Engineering a nanobody against the repressor AseR

The target is AseR, an HTH-type transcriptional repressor from Bacillales: MFSYSNAEQILKAMGEETRLKIISYLTRDSFCVCELVELLQMSQPSISQHLKRLREVDIVLEERRGKWSFYSLNKKHEFYTLILHLVSMLPAKEENIQSLVVEGKRVLCE

The starting binder is a nanobody: QVQLVESGGGSVQAGGSLRLSCAASGYTDSIDQMAWFRQAPGKGDERVAVIYIEVDVANYADSVKGRFTISQDNAKNTVYLQMNSLKPEDTALYYCASRDDSSFRYGYQNWGQGTQVTVSS

Folding the sequences together gives this model.
């Protein structure tokens, strides 16, 4: 059952500038940690810690493919529609994502 | 697997309006989002609008917010881009794209051929 306590924990996990940026990128695509490091210009341990906080409330899903972990937004999350609306109120990130593509391919996680 | 066909492009004076359509056919059951991109001469591609099909939520590039509206007709597997208050800077090849419902697939898997929009001053 969804409760005020559950909503509090989800909102606290989202209520940080870096995690909002991560969520914004994840509405666009799934990413590996290396790509998020490049997009956010932060250390890999810091990005991983932020991703852990988002996974703890099920906002973010992780899938391992070989040696890489890939992250995506949980489309079944009770806050999913709210997250999409929130991101629509924030500055777009299109130019940054384009920098990850070389000859039509995203090469950092290959 | 999915075919996207754009229509509605053309020439218009600054301040005018155009409505683009993107009809999807083929294996459309797994489409998660559809988007409009544009490419102007000497510039890279820009995603101007996206719609998340199941939840019917839209997002826009800052350059077009308040002027462009993306919408959908699920019965026809078609998305629309209403472009109002057009500026010469909006002149570009506009094309639609679709992304399949997969947590771990990158980018947009299907692309249309594009339709030209020309805005004269």

The nanobody's CDR2 lies against a helical surface formed by target Tyr80, Leu84, His85 and Ser88. CDR3 reaches the loop carrying target Asp29 and Ser30 and a strand bearing Phe70, while CDR1 meets target Lys75 and the framework meets target Arg28, Glu94 and Gln98. Residues are numbered sequentially along each chain, not by an antibody scheme. Every structure and binding outcome here is computed, and none has been measured. Each step mutates the parent, the best design so far.

The first step combines D32Y and Y106F, which are predicted to harm binding. In the parent, binder Asp32 forms a salt bridge with target Lys75, and binder Tyr106 rests on target Ser30, Phe70 and Arg106. The mutations remove a charge and a hydroxyl, either of which could matter. The variant has no reliable pose to inspect, and the parent stays.

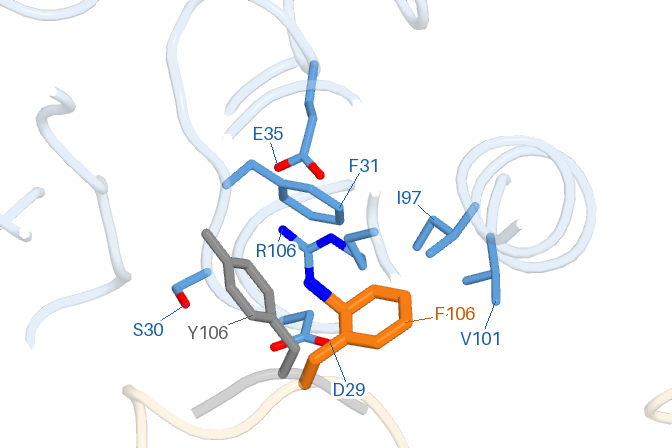
Y106F near target Asp29, Ser30 and Arg106, with the old side chain gray, the new one orange and target residues blue. Here and below, any dashes link polar atoms that lie close in one sampled model; the text follows the consensus of the predictions, so the two can differ.

The Q33L and A58V variant is modelled as binding much like the parent. Binder Gln33 only grazes target Thr27 and Arg28, and leucine makes no lasting contact. Position 58 skims target Ser88 as either alanine or valine. Both positions seem peripheral, and although a few contacts elsewhere lapse, little changes overall. Neither mutation is kept.

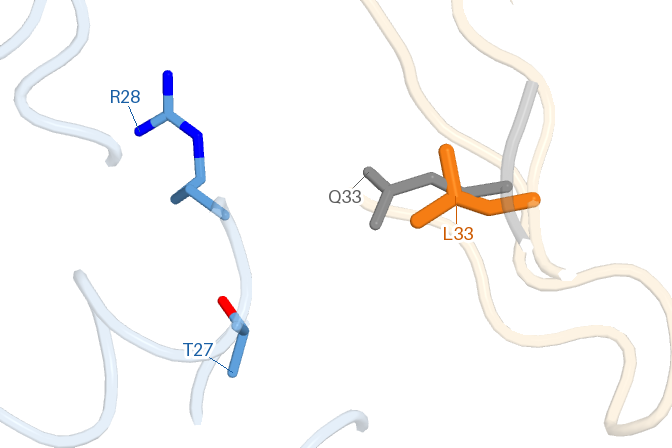
Q33L beside target Thr27 and Arg28.

Next come V55L and G107H, which are expected to weaken binding. Binder Val55 packs against target Tyr80, and the backbone of binder Gly107 hydrogen-bonds to target Asp29. Histidine may crowd that close approach or restrict the loop, but the variant cannot be placed with confidence, so the cause is uncertain. The parent is retained.

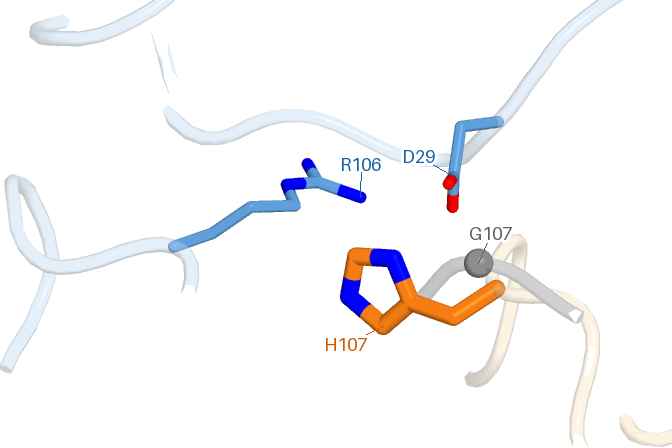
G107H overlaid on the parent's pose, near target Asp29 and Arg106.

With Y52L and F104V, the variant is predicted to bind more weakly than the parent. Binder Tyr52 covers target Leu84 and hydrogen-bonds to the backbone of target Thr27, while binder Phe104 lies on target Glu62, Glu63 and Phe70. Smaller aliphatic side chains may not span these surfaces. No dependable pose emerges, and both mutations are dropped.

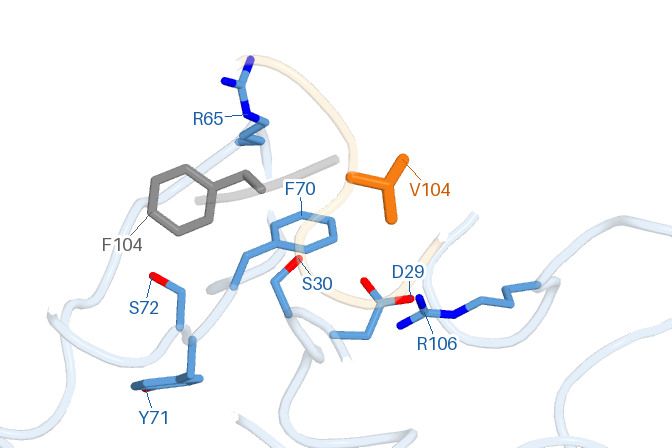
F104V overlaid on the parent's pose, near target Ser30, Arg65 and Phe70.

D32S, R99G and S102W together leave the modelled hold on the target looser. Binder Ser102 has no regular partner, but binder Asp32 and Arg99 form salt bridges with target Lys75 and Asp29, respectively. Removing both charges is a plausible cause, although the bulky tryptophan could contribute. The pose becomes uncertain, and the parent stands.

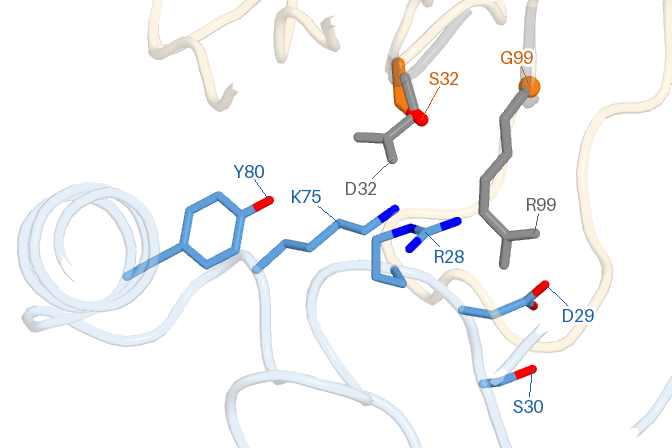
D32S and R99G overlaid on the parent's pose, near target Asp29 and Lys75.

For predicted binding, F104S with R105Y is of little consequence. Serine gives up the packing of binder Phe104. Meanwhile Tyr105, replacing an arginine at the fringe of the interface, packs against target Ser30, Glu63 and Arg65 and hydrogen-bonds to the first two. One aromatic ring appears to stand in for its neighbour. The exchange is not kept.

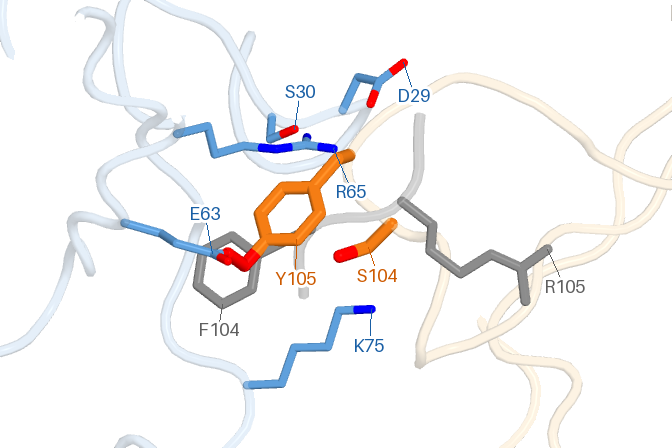
F104S and R105Y near target Ser30, Glu63 and Arg65, with the parent overlaid on the variant's pose.

The Y52T, V55A and V57I variant is computed to be a weaker binder than the parent. All three positions face the target's helical surface, with binder Val57 on target Leu84 and His85. Isoleucine adds one carbon, while the other two mutations remove much more, so a net loss of nonpolar packing is a reasonable inference. The variant has no convincing pose and is discarded.

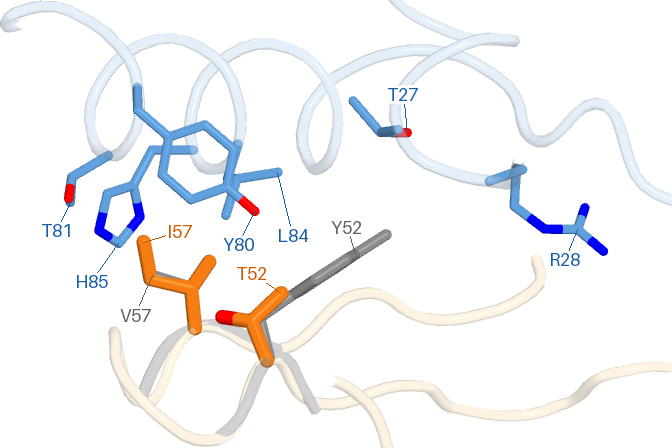
Y52T and V57I overlaid on the parent's pose, near target Thr27, Leu84 and His85.

D32P, V57D and S102G are expected to reduce binding. Proline removes the charge that pairs with target Lys75, aspartate brings a charge up against the nonpolar target Leu84, and glycine may loosen CDR3. With no trustworthy pose, these effects cannot be separated, and the parent continues.

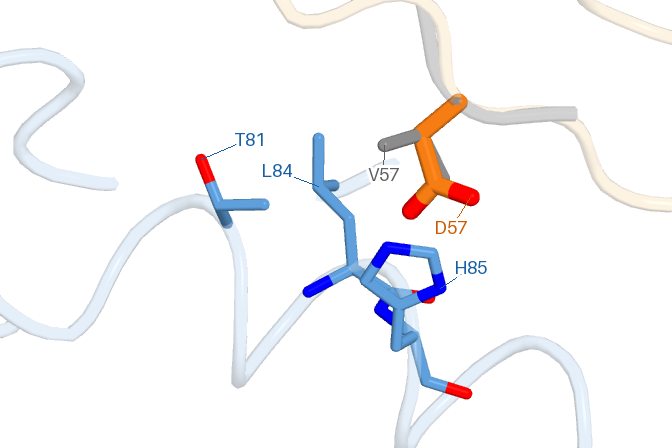
V57D overlaid on the parent's pose, near target Thr81, Leu84 and His85.

Given Q33S and F104Y, variant and parent are predicted to bind about equally. Binder Ser33 makes no persistent contact. Binder Tyr104 still packs on target Glu63, loses target Glu62 and Phe70, and hydrogen-bonds through its backbone to target Ser30 and Arg65. The gains and losses seem to balance, and the parent is unchanged.

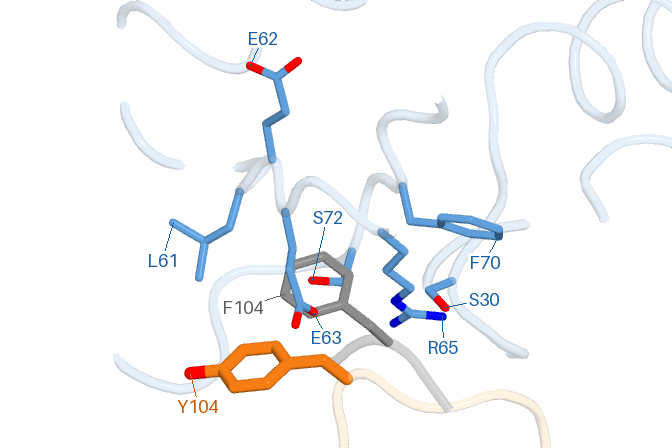
F104Y among target Ser30, Glu63, Arg65 and Phe70.

V55L, V57I and N59I make the computed grip on the target far tighter. Each position keeps its partners: binder Leu55 on target Tyr80, Ile57 on target Leu84 and His85, and Ile59 on target Ser88. Larger nonpolar side chains probably cover the helix more fully, and isoleucine avoids the cost of burying asparagine's amide. Framework contacts with target Glu94 and Gln98 also rearrange, and binder Asp32 stops packing on target Lys75. The three mutations share the credit, and this variant becomes the parent.

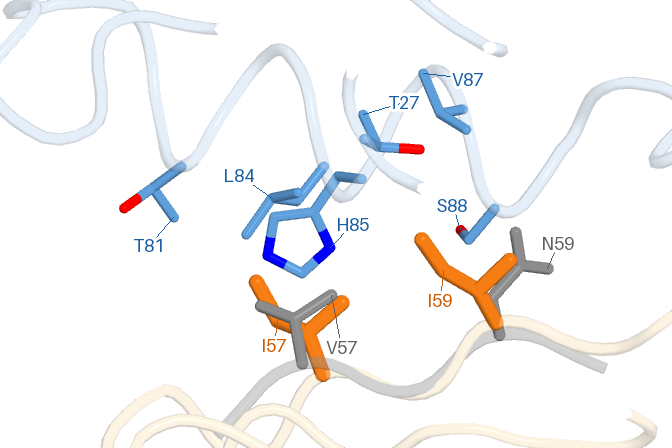
V57I and N59I against target Leu84, His85 and Ser88.

Combining I59M with F104Y is predicted to be very harmful to binding. Binder Met59 reaches target Leu84 and Val87 as well as Ser88, but binder Tyr104 only brushes target Glu63 and Arg65, where phenylalanine had settled on target Leu61. Binder Asp62 loses its bonds to target Ala92 and Lys93. F104Y was tolerated earlier, which casts suspicion on the long, flexible methionine, though the parent has since changed. Neither mutation is adopted.

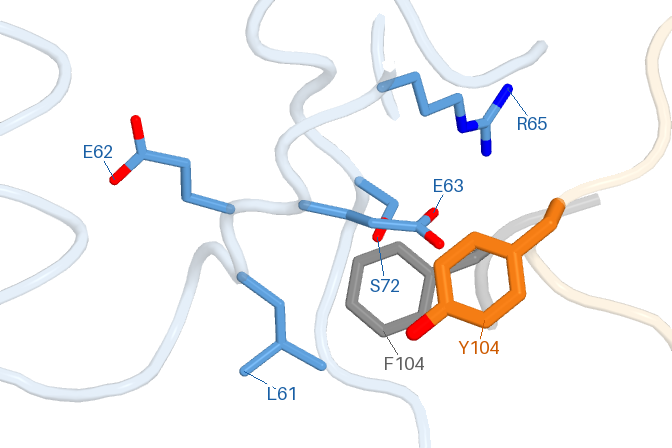
F104Y near target Leu61, Glu63 and Arg65.

The I57D and Y106W variant is modelled as a much weaker binder than the parent. Aspartate again replaces a nonpolar contact with target Leu84 and His85. Tryptophan adds bulk where binder Tyr106 already meets target Asp29, Ser30, Arg65 and Arg106. Either could explain the absence of a reliable pose, and the parent is kept.

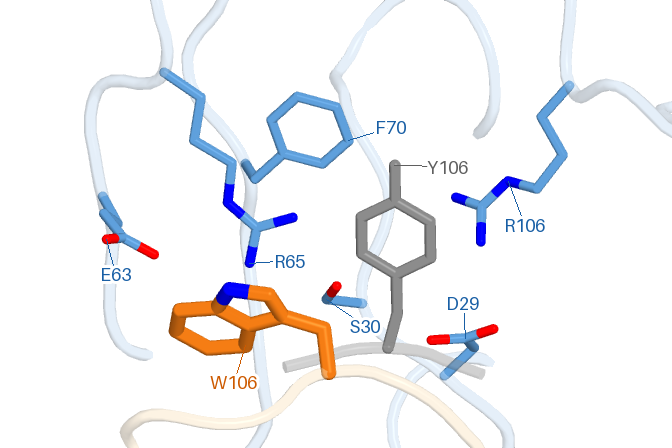
Y106W overlaid on the parent's pose, near target Asp29, Ser30, Arg65 and Arg106.

D101R with R105K is expected to weaken binding greatly. In this parent, binder Asp101 has no stable contact and binder Arg105 merely skirts target Ser30 and Arg65, so direct contacts do not explain the result. Reversing a charge might disturb CDR3 or repel target Lys75, which Asp101 paired with in the starting design. The variant's placement is unresolved, and it is set aside.

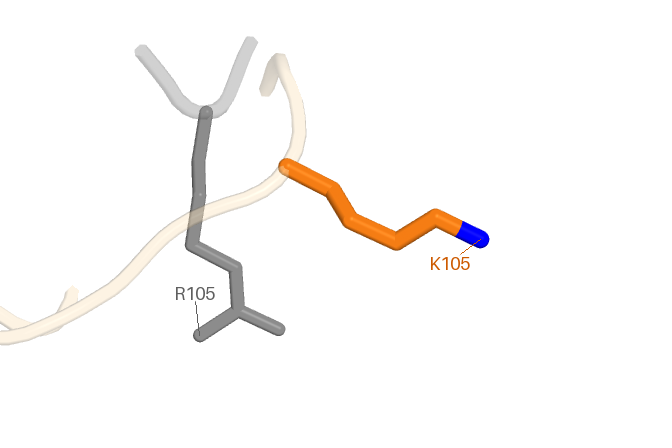
R105K overlaid on the parent's pose, with no target residue close enough to be drawn.

With Y52F and Y106G, the variant is predicted to bind more tightly than the parent. Binder Phe52 gives up the hydrogen bond to target Thr27 but stays on target Leu84. Binder Gly106 trades side-chain packing for a backbone hydrogen bond to target Asp29. Binder Arg99 regains its salt bridge with Asp29, and the backbone of binder Phe104 bonds to target Ser30, suggesting that glycine lets CDR3 settle against this loop. Framework contacts shift too, restoring the salt bridge from binder Arg47 to target Glu94. Both mutations enter the new parent.

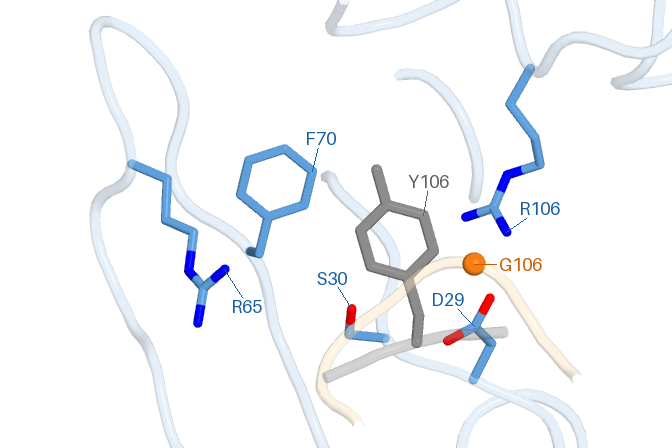
Y106G beside target Asp29, Ser30 and Arg106.

I57L and R105Q leave the modelled hold much looser. Binder Arg105 has by now gained a salt bridge with target Glu35, a hydrogen bond to the backbone of target Ser30 and packing on target Phe70, and glutamine keeps none of these. Binder Leu57 retains target Leu84 and His85 and adds Ser88, but binder Leu55 leaves target Tyr80, and the salt bridges of binder Arg47 and Arg99 break. Either the lost charge or leucine's different branching could be responsible. The parent remains.

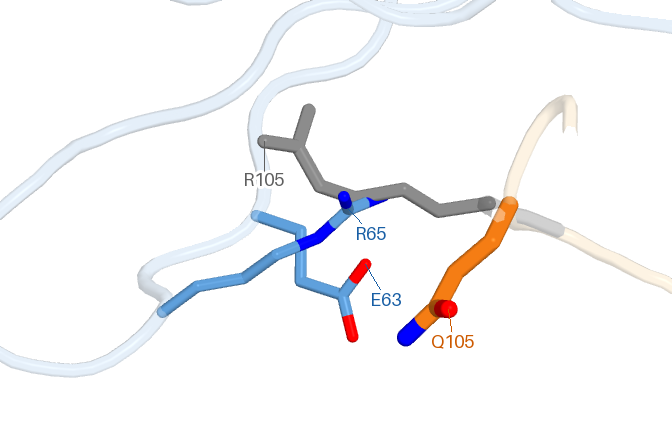
R105Q near target Glu63 and Arg65, with the parent overlaid on the variant's pose.

F52W with S103A is predicted to benefit binding. Binder Trp52 keeps target Leu84, extends onto target Thr27 and hydrogen-bonds to target Tyr80, as suits a broad ring with an NH donor. Position 103 has no steady partner as serine or alanine, so tryptophan is the likelier contributor, though an indirect effect of alanine is possible. Both are carried forward.

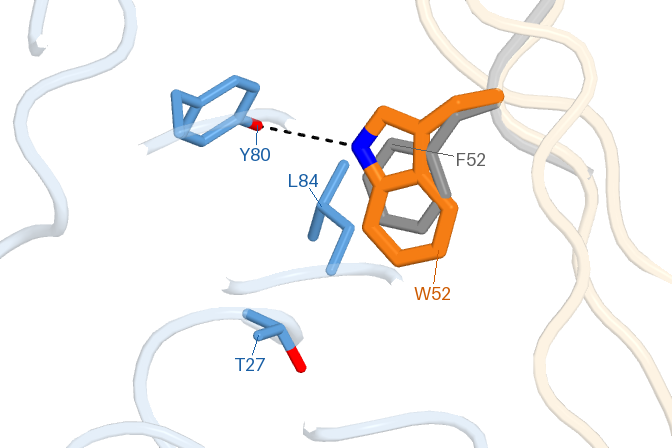
F52W among target Thr27, Tyr80 and Leu84.

The D101Q and Y108S variant is computed to bind far more weakly than the parent. Binder Asp101 now hydrogen-bonds to target Lys75 through its backbone, which glutamine could also do, and binder Tyr108 only grazes target Arg28. These contacts explain little, and the side chains may instead support the shape of CDR3. No credible pose is found, and the parent stays.

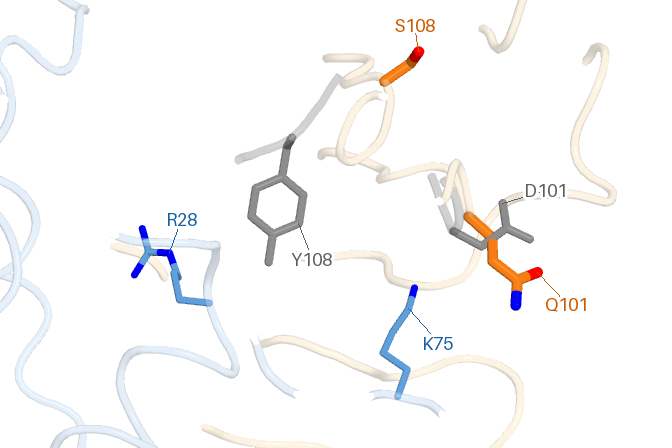
D101Q and Y108S overlaid on the parent's pose, near target Arg28 and Lys75.

The best design carries Y52W, V55L, V57I, N59I, S103A and Y106G. It has a confidently modelled interface and is predicted to bind far better than the start: QVQLVESGGGSVQAGGSLRLSCAASGYTDSIDQMAWFRQAPGKGDERVAVIWIELDIAIYADSVKGRFTISQDNAKNTVYLQMNSLKPEDTALYYCASRDDSAFRGGYQNWGQGTQVTVSS

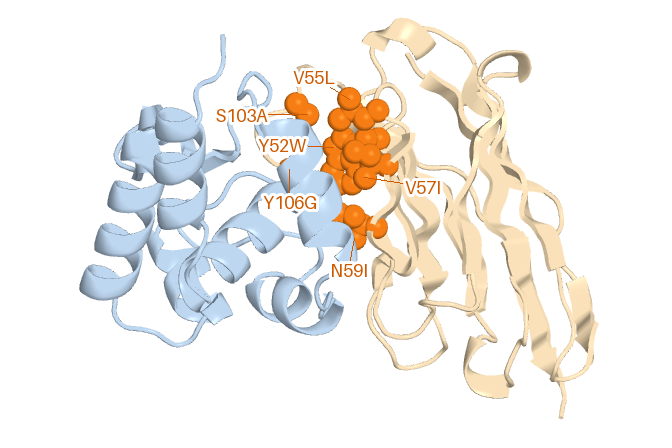
The final complex, with the target pale blue, the binder pale orange and side chains that differ from the start as orange spheres.

Against AseR, the predictions favor a substantial nonpolar CDR2 surface. Binder position 52 suits a large aromatic, best tryptophan, against target Thr27, Tyr80 and Leu84. Leu55, Ile57 and Ile59 extend the coverage along the helix from target Tyr80 to Ser88.

In CDR3, they favor glycines at 106 and 107, whose backbones bond to target Asp29, with Phe104 and Arg105 lying across target Ser30 and Phe70. Complementary charges complete the interface: binder Arg99 with target Asp29, Arg105 with target Glu35 and Glu110, Asp32 with target Lys75, and Arg47 with target Glu94.

The predictions disfavor smaller, nonaromatic residues at binder position 52, aspartate or leucine at 57, methionine at 59, tryptophan at 106, histidine at 107, and replacement of Asp32, Arg99 or Asp101. Because every mutation is tested alongside others, each of these preferences remains an inference.